Engineer: The target is YehS, an uncharacterized protein from Escherichia coli. Its site combines helical surface with neighboring loops, and the design facing it is a 67-residue minibinder.

Target sequence: MLSNDILRSVRYILKANNNDLVRILALGNVEATAEQIAVWLRKEDEEGFQRCPDIVLSSFLNGLIYEKRGKDESAPALEPERRINNNIVLKKLRIAFSLKTDDILAILTEQQFRVSMPEITAMMRAPDHKNFRECGDQFLRYFLRGLAARQHVKKG

Starting binder: SAAAEADRHEGELTQLLFGIQADYHKGRLEAPDSGLSPAERRRVARQHRAAVAFMQRKHDEGVGRHQ

Backbone model:
């Protein structure tokens, strides 16, 4: 998935405005204006679309971890990946939203996406693990949609 | 107990976070930036190896709750 698509999905999950996104990104040590954020929130077919750099999305997700879980000033700063993939996105969102693997399975089941616990566990492994499984685009799309539904449950 | 379960969960998230960071540094070792002098390559590699060792220790410590 494009980093733009993921950023838009996370904005929707958080019910965040552009200034909220600027604040979270700053926690991840990237300064951007609300105008730049608005450009990165555009869909690929919109005028003035610019690709969100992977390092910006990675830094944003690190900032989200800090906002949700606090920052331990005695620990090394979280390094932003230069290239991001769906597994990294899934792992960082699991950490930010304090999800168990059981919660991930439930989210996908609620979205009518068939997956097994062994597949989810394999997606959490290090990339050099023999049983590592890539997180597919459809898995991540349904996960983001299901996470939004859960986060919005008060409405409904 | 609910407290013990919460501690285990936090330990698992902490392990996952340090694992992601170890993987970052391992990746930098395996695909070093181009254009570095030999001395710069050695210095940068030492920094990433030290970071891997630190992150791996923190992962293994797992705040005492996860294997």
């Amino acid at each position: 998935m494009l980093s733009n698509d993921i950023l838009r999905s996370v904005r929707y999950i958080l019910k965040a405005n552009n200034n909220d996104l600027v604040r979270i990104l700053a926690l991840g040590n990237v300064e951007a204006t609300a105008e730049q954020i608005a450009v990165w929130l555009r869909k690929e077919d919109e005028e003035g679309f610019q690709r969100c750099p992977d390092i910006v999305l990675s830094s944003f997700l690190n900032g989200l971890i800090y906002e949700k879980r606090g920052k331990d000033e005695s620990a090394p700063a979280l390094e932003p990946e230069r290239r991001i993939n769906n597994n990294i996105v899934l792992k960082k969102l699991r950490i930010a939203f304090s999800l168990k693997t059981d919660d991930i399975l439930a989210i996908l089941t609620e979205q009518q996406f068939r997956v097994s616990m062994p597949e989810i566990t394999a997606m959490m492994r290090a990339p050099d693990h023999k049983n590592f499984r890539e997180c597919g685009d459809q898995f991540l799309r349904y996960f983001l949609r299901g996470l939004a539904a859960r986060q919005h449950v008060k409405k409904g | 107990s609910a407290a013990a379960e919460a501690d285990r969960h936090e330990g698992e998230l902490t392990q996952l976070l340090f694992g992601i960071q170890a993987d970052y540094h391992k990746g930098r070792l395996e695909a070093p930036d181009s254009g570095l002098s030999p001395a710069e390559r050695r210095r940068v590699a030492r920094q990433h190896r030290a970071a891997v060792a630190f992150m791996q220790r923190k992962h293994d410590e797992g705040v005492g709750r996860h294997q």

Analyst: The structures, and whether each mutation helps or hurts binding, come from computation, with no measurement to confirm them. Each variant is compared with the baseline, the best design so far.

Engineer: L13, on the binder's first helix, rests against the target's R69, R94 and S98. What does L13F do?

Analyst: It is predicted to destabilize the complex greatly. The ring trades R94 for target I95 and L99, while binder H9 loses its hydrogen bonds to S98 and binder E5 its salt bridge to target K100. The extra bulk probably displaces neighboring interactions.

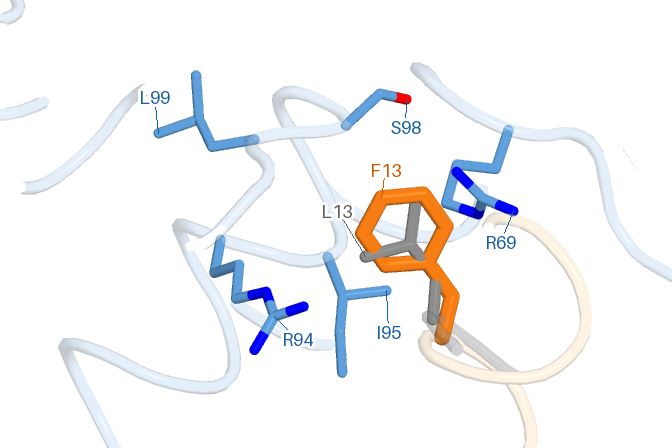
L13F near target R69, R94, I95, S98 and L99, with the old side chain gray, the new one orange and target residues blue. Throughout, dashed lines are the polar contacts of just the one model drawn; only those that persist from model to model count as bonds in the text.

Engineer: In the binder's loop, D33 forms a salt bridge with target R82. How does D33Q fare?

Analyst: Predicted binding is weaker. Glutamine finds no lasting partner, and losing the charge pair is a plausible cause, though contacts also shift elsewhere.

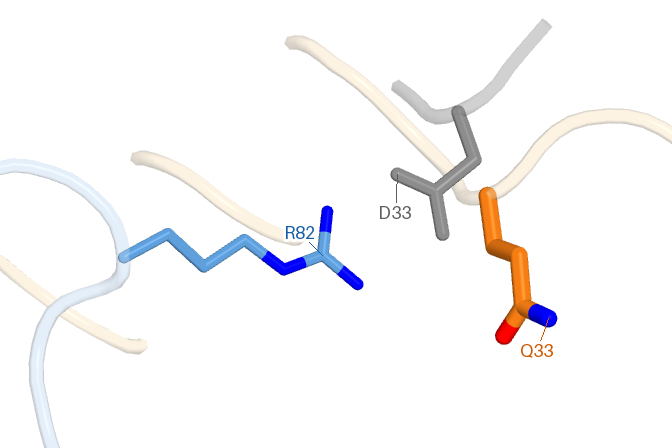
D33Q beside target R82.

Engineer: I20, in the first helix, lies against target K91 and K92. What about I20R?

Analyst: That variant comes out behind in the prediction. Arginine forms a salt bridge with target E81 and touches I88 and K91, but brings its positive charge close to that lysine's. Repulsion may outweigh the new pairing.

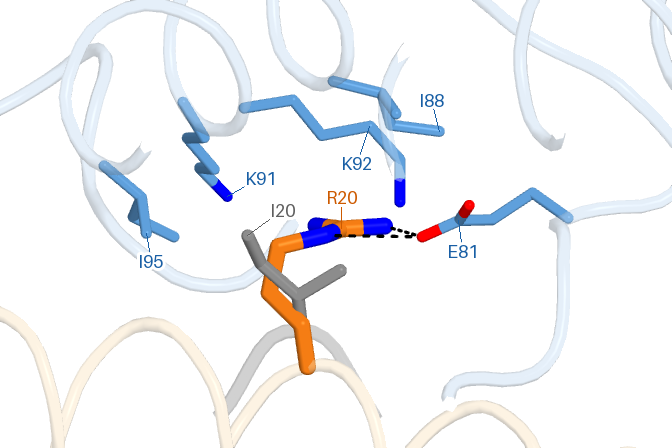
I20R among target E81, I88, K91, K92 and I95.

Engineer: Early in that helix, E5 pairs with target K100. What happens with E5Y?

Analyst: Predicted binding is about the same. Tyrosine leans on K100 without a salt bridge, suggesting that the charge pair is dispensable.

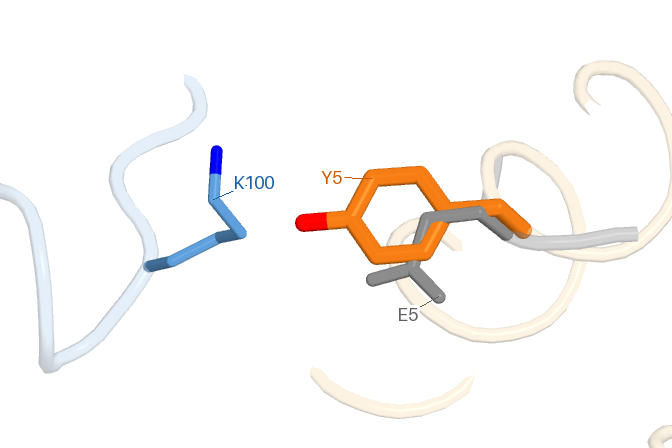
E5Y beside target K100.

Engineer: Further along, binder D23 touches target P127, near the like charge of D128. And D23E?

Analyst: The calculation has no real preference. The longer acid keeps both the proline contact and the negative neighbor, so the chemistry hardly changes.

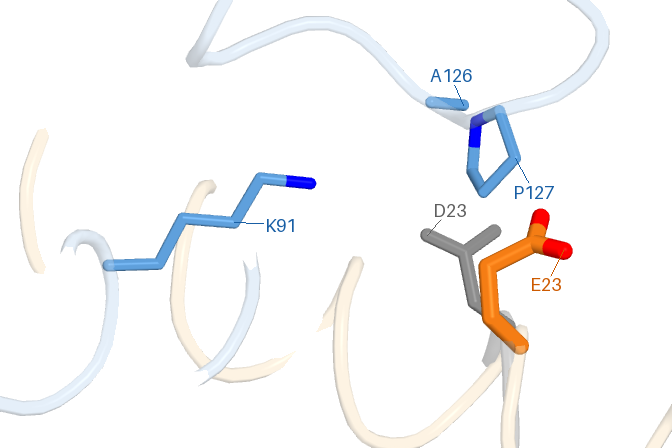
D23E near target K91, A126 and P127.

Engineer: Midway along the first helix, L16 nestles against target K91, R94 and I95. What comes of L16W?

Analyst: It is far less likely to bind, by the model. No reliable bound arrangement emerges, so its contacts cannot be described. Tryptophan may simply be too large for this space.

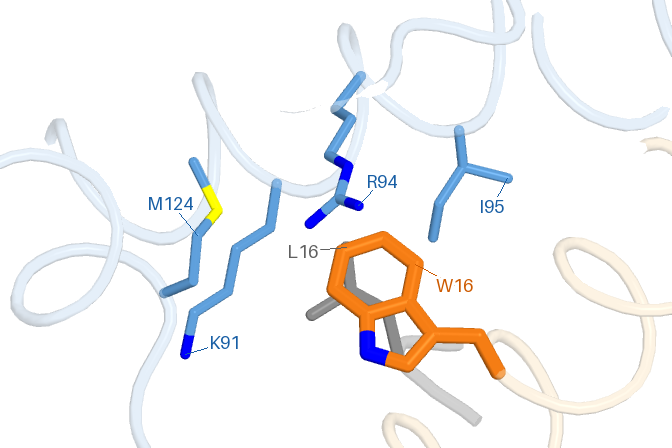
L16W with target K91, R94, I95 and M124.

Engineer: A53, on the binder's second helix, has no consistent contact with the target. Does A53E matter?

Analyst: It comes out roughly level in the prediction. Glutamate doesn't engage the target either, which probably explains why the added charge is tolerated.

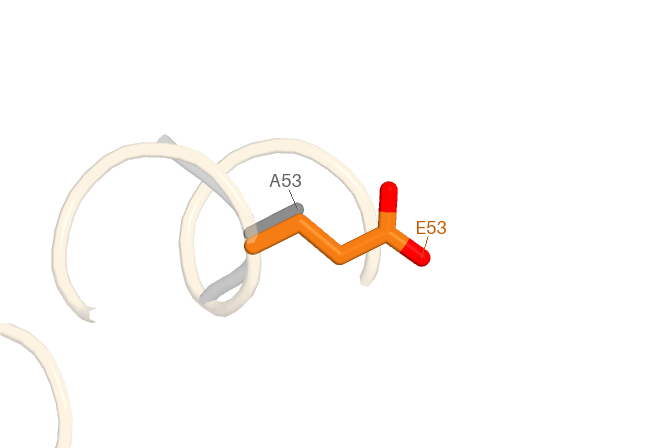
A53E, with no target residue close enough to draw.

Engineer: Back to binder E5 and its salt bridge with target K100. What if E5R reverses the charge?

Analyst: Predicted binding is essentially unchanged. Arginine makes no persistent contact, so, as with tyrosine, the bridge seems to contribute little.

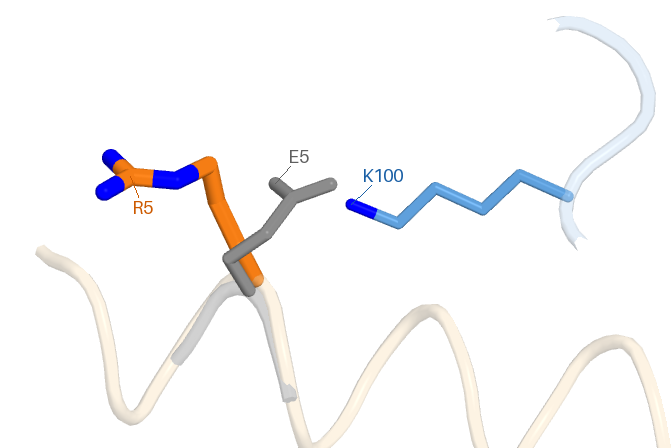
E5R beside target K100.

Engineer: F54, in the second helix, sits against P76 in a target loop. How about F54Y?

Analyst: The calculation slightly favors it, and it becomes the baseline. Tyrosine keeps the ring against P76, while binder E5 loses its bridge to target K100. These contacts don't explain the small gain.

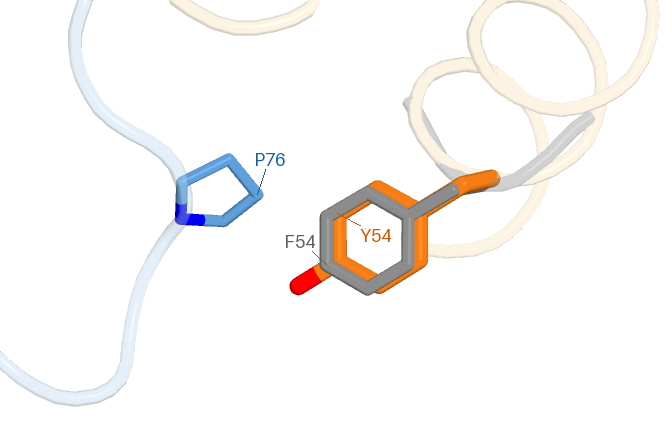
F54Y beside target P76.

Engineer: Binder L13 still meets target R69, R94 and S98. What does L13W give?

Analyst: Predicted binding is much weaker. Tryptophan leaves R94, reaches target I95 and L99, and hydrogen-bonds to the L99 backbone, but binder H9 again loses its hydrogen bonds to S98. Both aromatic replacements share that loss, which suggests crowding.

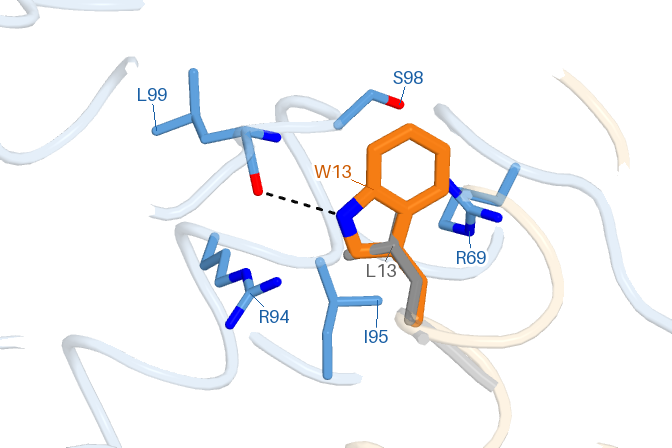
L13W among target R69, R94, I95, S98 and L99.

Engineer: Binder I20 contacts target K91 and K92. What about its isomer, with I20L?

Analyst: This mutation is predicted to stabilize the complex and joins F54Y in the baseline. Leucine contacts target I88 and K91. Branching farther from the backbone may fit better against the isoleucine and the lysine's hydrocarbon stem, without the charge arginine brings. Leucine also generally suits helices.

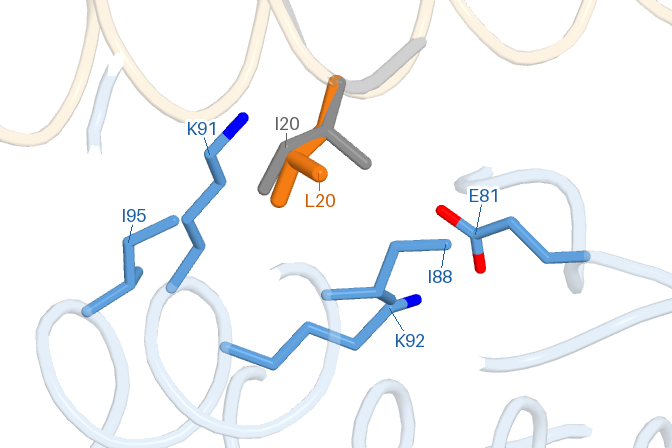
I20L among target E81, I88, K91, K92 and I95.

Engineer: H25, late in the binder's first helix, only grazes target E79. What follows from H25F?

Analyst: It comes out ahead in the prediction and is carried forward too. Phenylalanine settles against E79. Binder L17 gains contact with target I65, and binder F18 with target P76 and L78, while binder Q21 and Y24 give up some contact with that loop. The ring may help seat the loop against the binder's nonpolar side chains.

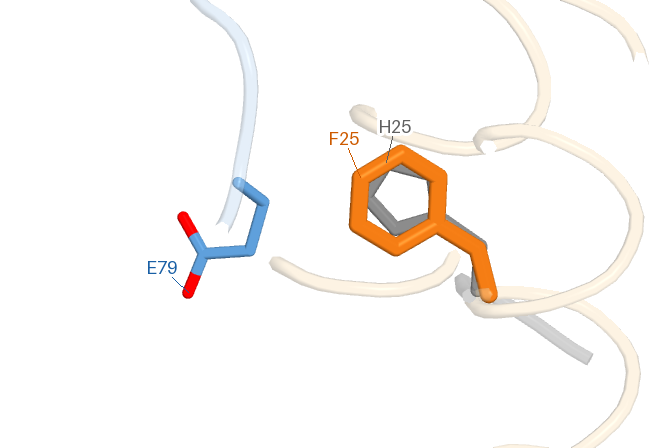
H25F beside target E79.

Engineer: Binder L16 lies against target K91, R94 and I95. How does L16E compare?

Analyst: The calculation rates it about equal, so leucine stays. Glutamate loses K91, keeps I95 and forms a salt bridge with R94, which may offset reduced nonpolar contact. Considering tryptophan's result, size seems to matter more here than polarity.

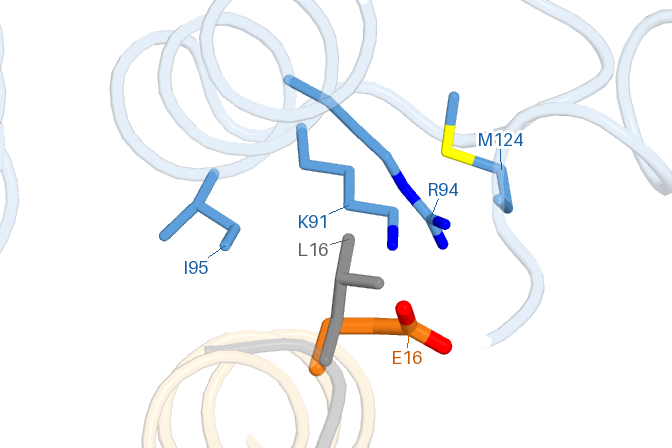
L16E with target K91, R94, I95 and M124.

Engineer: In the first helix, Q21 touches target L78 and hydrogen-bonds to the E79 backbone. What of Q21V?

Analyst: Predicted binding barely moves. Valine keeps L78 but cannot make that hydrogen bond. Binder Y24 regains contact with target E79 and P80, perhaps compensating.

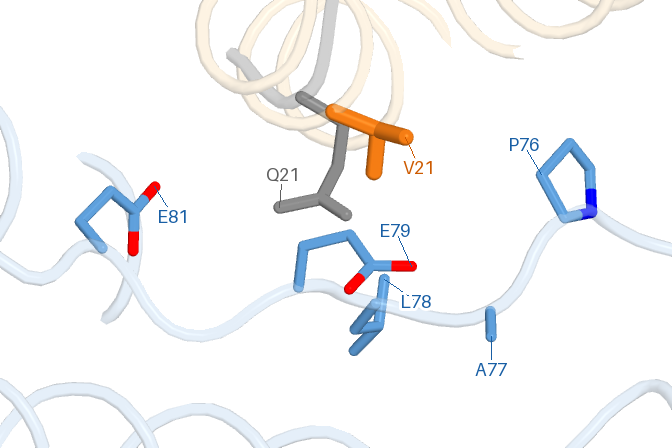
Q21V near target P76, A77, L78, E79 and E81.

Engineer: A51, on the second helix, just brushes target P76. And A51V?

Analyst: It is neither favored nor disfavored by the calculation. Valine makes fuller contact with P76, but binder L20 loses touch with target I88 and K92, so gains and losses may cancel.

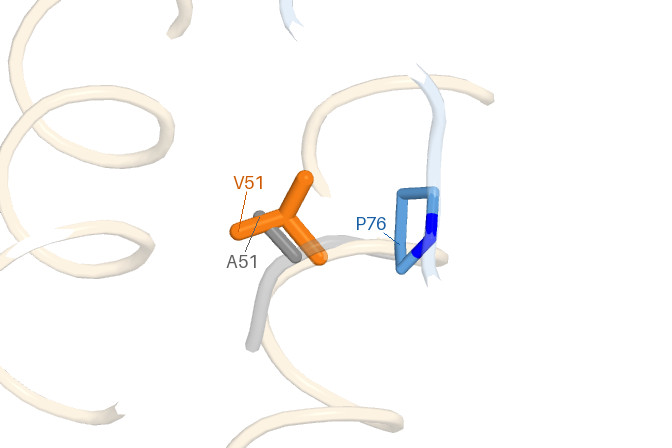
A51V beside target P76.

Engineer: In the current baseline, binder Y54 hydrogen-bonds to target D72 and rests on A75 and P76. What does reverting it with Y54F do?

Analyst: The two come out about even in the prediction, and tyrosine remains. Phenylalanine loses the D72 bond but keeps A75 and P76. The hydroxyl seems to add little, consistent with its earlier advantage being slight.

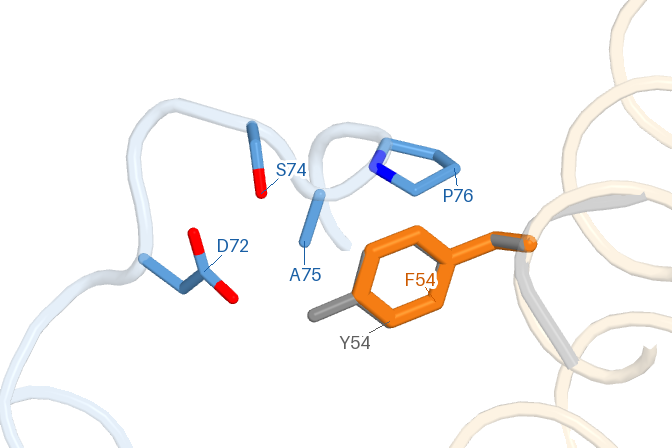
Y54F near target D72, S74, A75 and P76.

Engineer: L17, in the first helix, meets a nonpolar patch of target I65, L78 and I95. How does L17M do?

Analyst: It is about as likely to bind, by the model, and is not kept. Methionine retains L78 and I95 but loses I65. A flexible nonpolar chain apparently serves about as well.

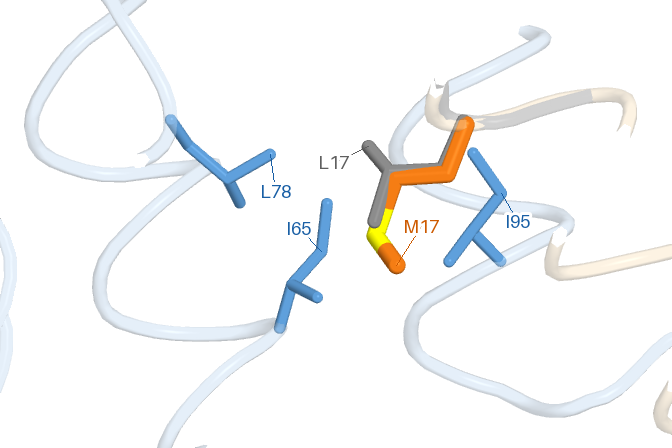
L17M among target I65, L78 and I95.

Engineer: Which design is best overall?

Analyst: The one carrying I20L, H25F and F54Y. Its predicted binding is much stronger than the starting design's, and its interface is modelled with confidence.

Final binder: SAAAEADRHEGELTQLLFGLQADYFKGRLEAPDSGLSPAERRRVARQHRAAVAYMQRKHDEGVGRHQ

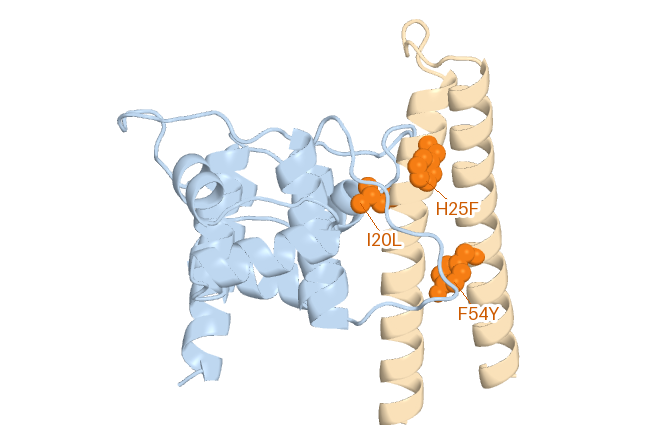
The final complex, with the target pale blue, the binder pale orange and the side chains changed by I20L, H25F and F54Y as orange spheres.

Engineer: So what does this target want from a binder?

Analyst: The predictions favor a helix presenting medium-sized nonpolar side chains at binder positions 13, 16, 17 and 20, against target I65, L78, I88, I95 and nearby lysines and arginines. Leucine suits all four, though glutamate at 16 and methionine at 17 are tolerated. Along the target loop from A75 to E79, they favor phenylalanine at binder position 25, accompanied by F18 and a ring at 54, where tyrosine has at most a slight edge.

Polar contacts flank this core in the model: binder H9 with target S98, binder E10 with target R69, and binder K26 with target D128, although no variant tests those directly. Aspartate is preferred to glutamine at binder position 33, even though its salt bridge is absent from the final interface. Positions 5, 21, 23, 51 and 53 accept the replacements tried. The clearest things to avoid, by the predictions, are bulky aromatics at 13 and tryptophan at 16, followed by arginine at 20, next to the target's K91.